# Reading a minibinder's interface with a bacterial ABM domain

A tryptophan stands out in the binding site of this bacterial ABM domain-containing protein. It sits on a target strand, where strands, a loop and a helix of a 78-residue minibinder all meet it.

Target sequence: MPDCCVAGCSCDEFIAANADIDAWLKRQPGFIARRIAGWDDGAIVDMLIWDSAGNARAAMGRLMEELADSPVHDMIDQHTVSWSVAPVRHRIER

Starting binder: SKEPVVITVKYKLGKFDPDENRIKDEPKDPKYKKVKITVNVDGKTYTHIVTVLKSDKKAVKRAYIKYAMQGLLKAAAN

Predicted complex (target, then binder):
């Protein structure tokens, strides 16, 4: 994989750079799943599913302390970021 | 509550220019700069002005992450 420490990386390069964040997420109490959807123009929808609001809140607090310096943040135009939280109202899985 | 939640983050891949919103009313001490930081959480916009060392190349990025997490923690408490 090329070095993607600078902005302008492709979606595939961005996803590969998330390997350490994915491992960290799997260690967090209450983590259920992550889904990343991406478009050719670099737009991303990144969904993190948690078993409760309490566990989600605790994990986001730890993220601020433990992952603030992750190189993936350099691949994101931080000016474009929006966050939301919503209850899961329906879920179906194979 | 025990109800599962989804945190959704929308963003564009691309370059981050930490000085894009640098404020012209500069601090007297030339080691520092002021930058306006705007974060969007649950459709609400939060604006913060930070004073950071010019030499700290990651300070503005860390502030974006910090204020987004603070906004998200506030939203999750409601």
């Amino acid at each position: 994989m090329p070095d993607c420490c600078v902005a302008g990386c492709s979606c595939d390069e961005f996803i590969a750079a998330n390997a350490d964040i994915d491992a960290w997420l799997k260690r967090q109490p209450g983590f259920i799943a992550r889904r990343i959807a991406g478009w050719d123009d670099g737009a991303i929808v990144d969904m993190l599913i948690w078993d409760s609001a309490g566990n989600a809140r605790a994990a986001m607090g730890r993220l601020m302390e433990e992952l603030a310096d992750s190189p993936v943040h350099d691949m994101i135009d931080q000016h474009t970021v929006s966050w939301s939280v919503a209850p899961v109202r329906h879920r179906i899985e194979r | 509550s025990k109800e599962p939640v989804v945190i959704t983050v929308k963003y564009k891949l691309g370059k981050f220019d930490p000085d894009e919103n640098r404020i012209k009313d500069e601090p007297k001490d030339p080691k520092y700069k002021k930058v306006k930081i705007t974060v969007n959480v649950d459709g609400k916009t939060y604006t913060h002005i930070v004073t950071v060392l010019k030499s700290d190349k990651k300070a503005v990025k860390r502030a974006y992450i910090k204020y987004a997490m603070q906004g998200l923690l506030k939203a999750a408490a409601n």

All structures and binding outcomes here come from computed models of the complex, not from measurements.

The binder's first strand lies between two target strands and forms backbone hydrogen bonds with both, while its helix covers target M60, M64 and the tryptophan, W83. Each mutant is made from the best design so far and compared with it. Replacements are always in the binder and carry forward only where stated.

## The first strand and its flanking loops

Does Y11->N/G14->F reduce the binder's affinity for the target?

Prediction: Yes, modelled affinity decreases. In the first strand, binder Y11 rests against target F14 and hydrogen bonds to target D46, and the shorter asparagine does neither. Binder loop position 14 keeps its backbone bonds to target M75 and D77, though phenylalanine may fit poorly in place of glycine. Either replacement could be responsible.

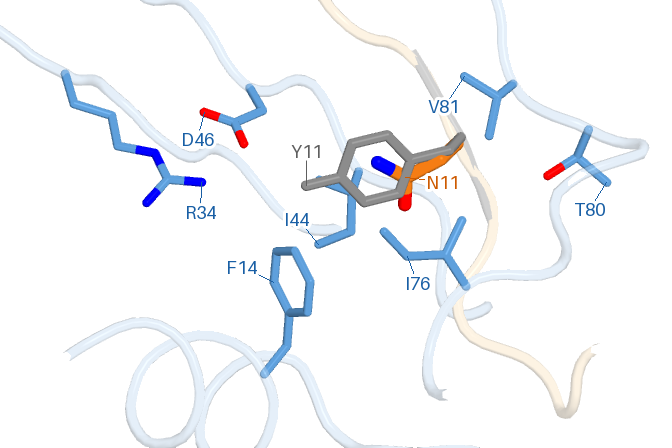
Y11->N, with the old side chain gray, the new one orange, and target residues including F14, I44 and D46 blue. Throughout, dashed lines are the polar contacts of just the one model drawn; only those that persist from model to model count as bonds in the text.

How does P4->E rate as a change to binding?

Prediction: Neutral, most likely. Just before the first strand, glutamate keeps proline's contacts with target D51 and V88, reaches target I32 and forms a salt bridge with target R91. The cost of removing water from the charges may offset their attraction.

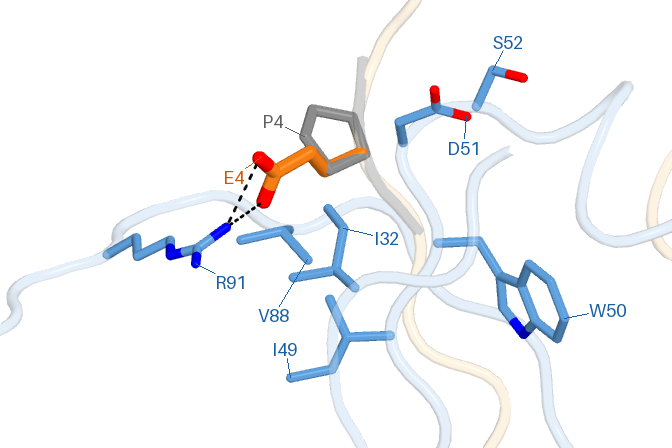
P4->E beside target I32, D51, V88 and R91.

Is V9->I/D17->N a better binder than the best design so far?

Prediction: No, they are computed to be on par. Like valine, isoleucine in the first strand touches target W83 and pairs with the backbone of target D46. In the loop, asparagine preserves a backbone hydrogen bond to target H79.

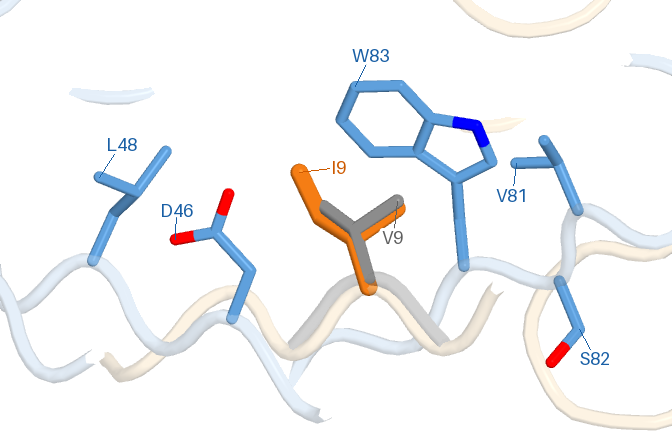
V9->I near target D46, L48 and W83.

Is binding diminished in the V9->I/K15->P mutant?

Prediction: No, modelled binding is undiminished. Binder position 9 keeps its partners. Loop position 15 only grazes target D77 as either lysine or proline, which may explain why so different a side chain is tolerated.

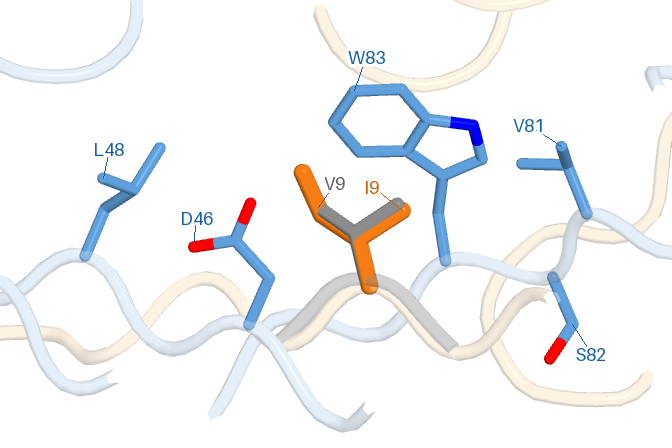
V9->I with target D46, V81 and W83.

## Around the shared sheet

If we introduce M69->F, should we expect the binder to improve?

Prediction: No, expect no meaningful change. This helix position stays against target M64 and W83 while trading target M60 for L63. The nonpolar patch seems to accept a rigid ring about as well as a flexible methionine.

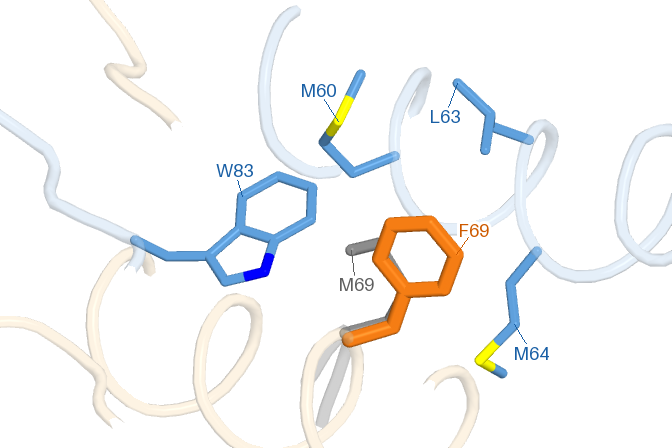
M69->F among target M60, L63, M64 and W83.

Would V5->T/D42->F bind more weakly than the best design so far, or more strongly?

Prediction: More weakly, most likely. At the start of the first strand, threonine gains a hydrogen bond to the backbone of target A53 but loses contact with target S52 and V85. At binder loop position 42, phenylalanine leans on target V85 but cannot make aspartate's hydrogen bond to that residue's backbone. The lost bond is a plausible cost, though neither replacement is tested alone.

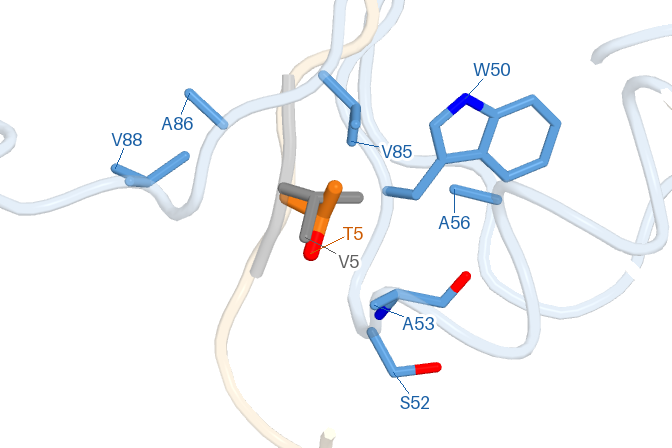
V5->T near target S52, A53, A56 and V85.

Does V6->Y/T8->L reduce affinity for the target?

Prediction: No, computed affinity seems steady. Both first-strand positions retain their backbone pairing and their contact with target M47. Tyrosine gives up packing against target A86, and leucine reaches target V45 as binder K10 leaves it. These exchanges may roughly cancel.

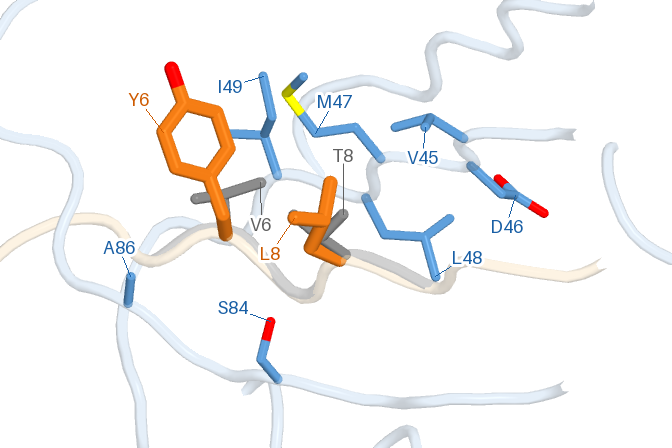
V6->Y/T8->L alongside target V45, M47, I49 and A86.

How does E3->K/V9->I rate for binding?

Prediction: Probably neutral. Near the binder's N terminus, lysine lies against target P87 just as glutamate does, suggesting that charge matters little there. Isoleucine again keeps the contacts with target D46 and W83.

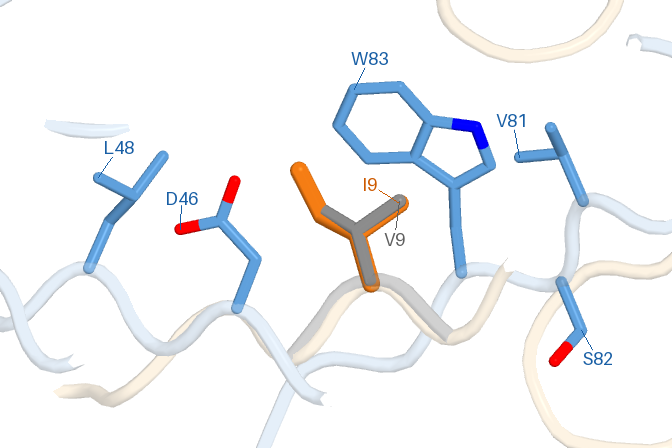
V9->I beside target D46, S82 and W83.

Does T8->I/G14->F make a better binder than the best design so far?

Prediction: No, it is modelled as a far poorer binder. Isoleucine keeps the strand's contacts with target M47 and S84, and the loop backbone still bonds to target M75 and D77. Small packing losses elsewhere, at target V85 and P87, hardly explain so large a drop. Both mutants containing G14->F decline, so the loop may need glycine's small size or backbone freedom, but that replacement is never isolated.

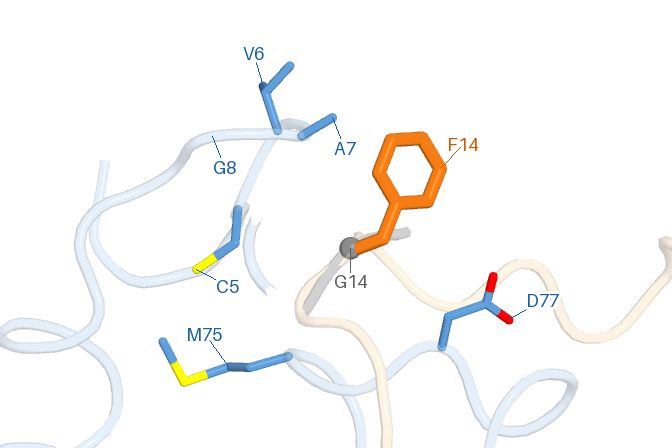
G14->F near target C5, V6, M75 and D77.

Is binding diminished by D42->Q?

Prediction: No, modelled binding is enhanced. In the loop after the second strand, glutamine keeps aspartate's contacts, including the hydrogen bond to the backbone of target V85, and also packs against that valine. Aspartate offers the bond and phenylalanine the packing, so the advantage may lie in having both. D42->Q is carried forward.

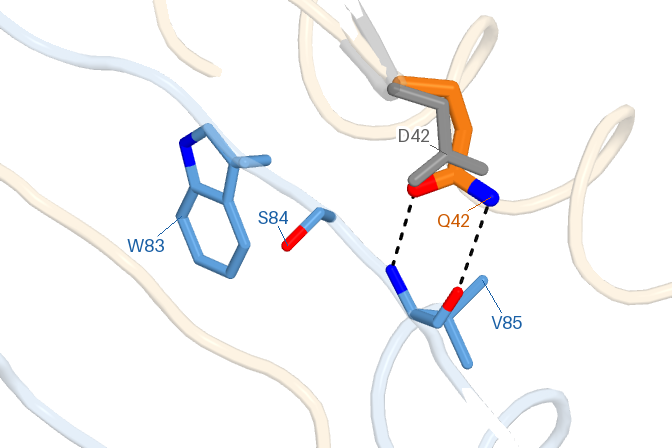
D42->Q against target W83, S84 and V85.

Should we expect an improvement from V9->I/E20->A?

Prediction: No, expect much the same binding. Isoleucine adds packing against target D46, while alanine in the loop loses glutamate's hydrogen bond to target H79 and scarcely reaches it. Since the other V9->I mutants are also neutral, that bond probably contributes little.

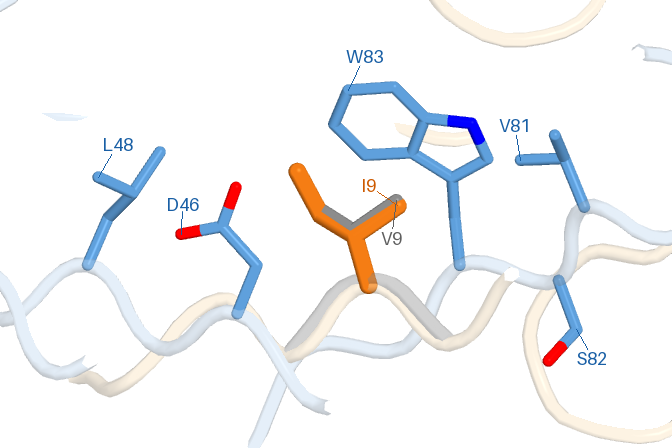
V9->I amid target D46, L48, V81 and W83.

Would V6->F/L72->N weaken binding or strengthen it?

Prediction: Weaken it, most likely. In the first strand, phenylalanine loses valine's packing against target A86 and V88. In the helix, asparagine stays by target W83 and touches M60, but gives up leucine's contacts with target S84 and V85. An aromatic residue at binder position 6 is tolerated in V6->Y/T8->L, so a polar amide in nonpolar surroundings is the likelier cause, though unproven.

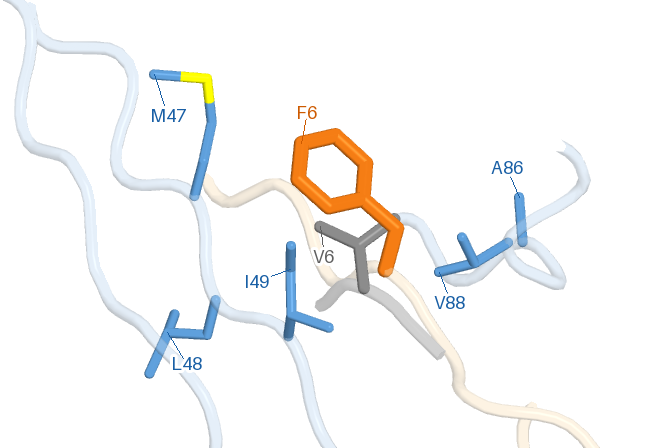
V6->F beside target M47, I49, A86 and V88.

## The helix face and the neighbouring strand and loop

Does R62->E reduce the binder's affinity?

Prediction: No, affinity seems steady in the model. The helix loses its salt bridge with target D69 and puts a negative charge near that aspartate instead. The contacts alone would suggest a penalty, but water may screen the pair.

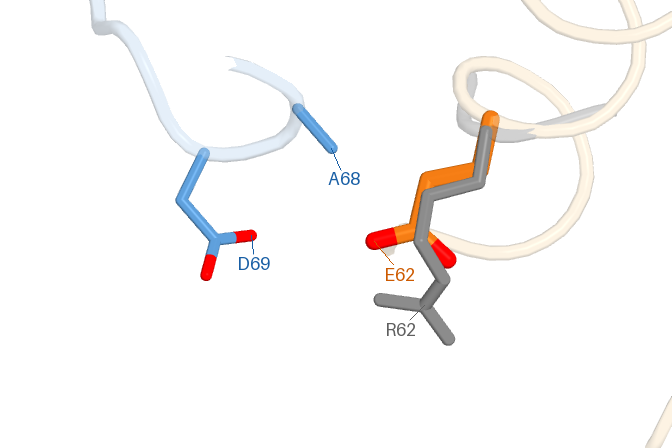
R62->E near target A68 and D69.

How does K61->L/L73->M rate as a change to binding?

Prediction: Beneficial, most likely. Leucine at helix position 61 stays against target H73 and adds Q78. It cannot form lysine's salt bridge with target D74, but binder K58 takes that over. Farther along, methionine extends the contact with target R57 to M60 and G61. Broader helix packing may explain the gain, with neither replacement credited alone. Both are carried forward.

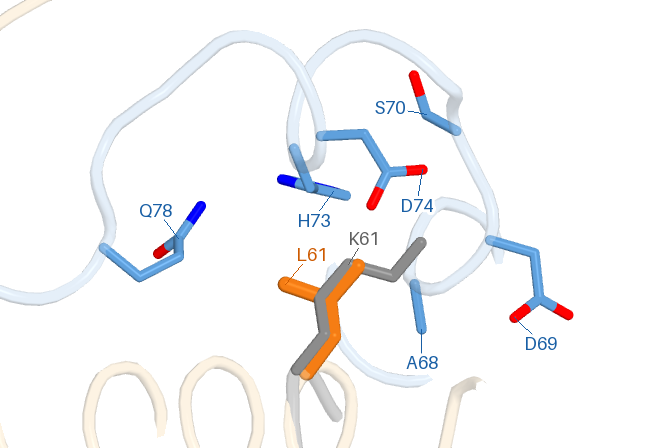
K61->L beside target H73, D74 and Q78.

Is Y64->L a better binder than the best design so far?

Prediction: No, the models put them level. Leucine maintains the helix's contact with target Q78 but lacks tyrosine's hydrogen bond to target H79. As with E20->A, a side-chain bond to this histidine appears dispensable.

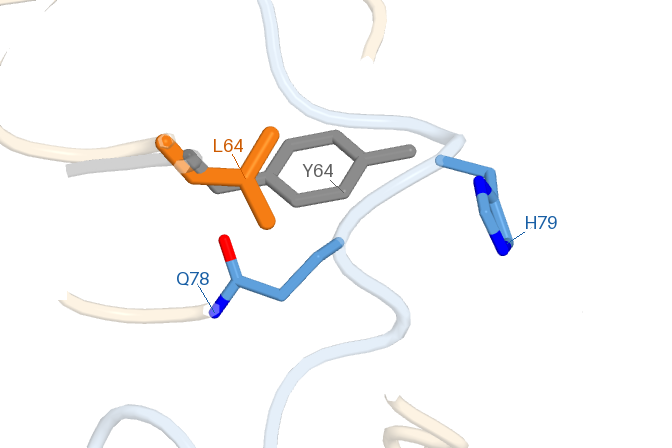
Y64->L with target Q78 and H79.

Is binding diminished in the V9->Y/L13->Y mutant?

Prediction: No, it is expected to hold. The strand tyrosine reaches target I76 and V81. The loop tyrosine keeps leucine's contacts with target F14 and I44 and spreads over the target's cysteine-rich N-terminal segment, bonding to the backbone of target C11. Meanwhile, the binder's helix loses contacts with target A68 and W83, which may offset these additions.

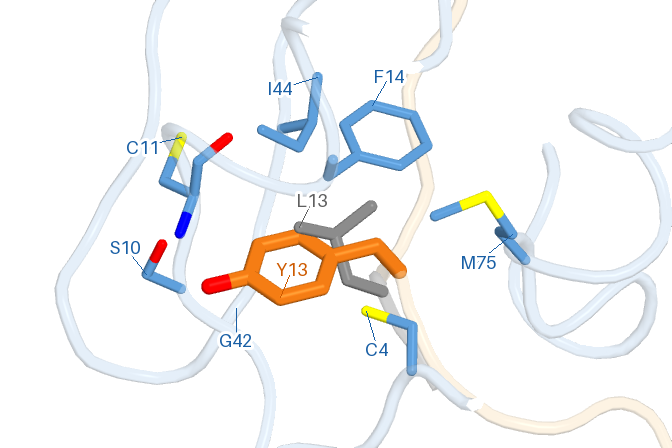
L13->Y among target C4, S10, C11, F14 and I44.

If we introduce A68->Q/A76->L, should we expect the binder to improve?

Prediction: Yes, improvement is expected. Both helix alanines give way to longer side chains. Glutamine remains against target W83, reaches V81 and hydrogen bonds to target Q78. Leucine keeps the contact with target V85 and adds target A53, A56 and R57. Each plausibly fills space that alanine leaves open, although their shares cannot be separated. Both are kept.

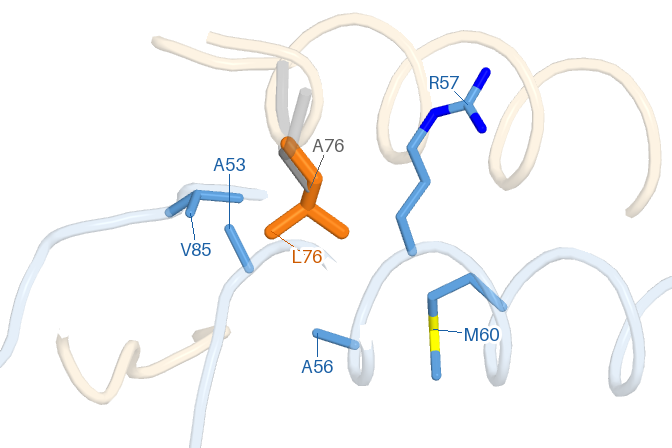
A76->L against target A53, A56, R57 and V85.

## The whole interface

The best design overall carries D42->Q/K61->L/A68->Q/L73->M/A76->L and is predicted to bind far better than the start.

Final binder: SKEPVVITVKYKLGKFDPDENRIKDEPKDPKYKKVKITVNVQGKTYTHIVTVLKSDKKAVLRAYIKYQMQGLMKALAN

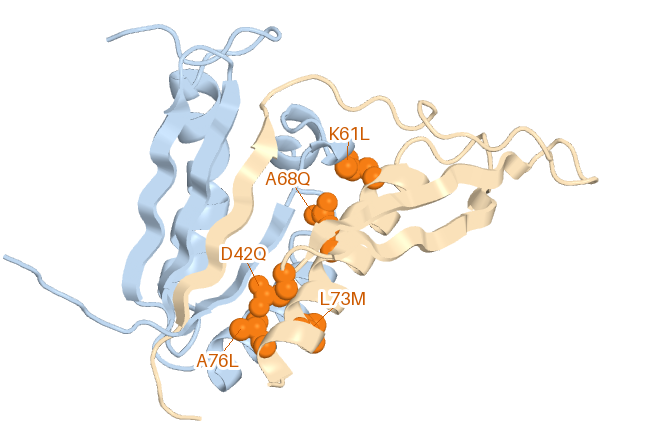
The final complex, with the target pale blue, the binder pale orange and side chains that differ from the start as orange spheres.

The predictions favor a binder whose first strand pairs with both target strands and whose helix covers the nonpolar surface around target W83 and M60. Along that helix, they favor leucine at 61 with methionine at 73, and glutamine at 68 with leucine at 76. Position 69 accepts methionine or phenylalanine. At binder position 42, they favor glutamine, which can both hydrogen bond and pack.

The models are largely indifferent to the charge changes tried at binder positions 3, 4 and 62, and show no gain from extra bulk at 9 and 13. They argue for keeping binder Y11, G14 and L72, and more tentatively V5. The changes to avoid, all inferred from paired replacements, are a bulky residue at 14, a small polar residue at 11 or 72, and a side chain at 42 that cannot hydrogen bond to the target's backbone.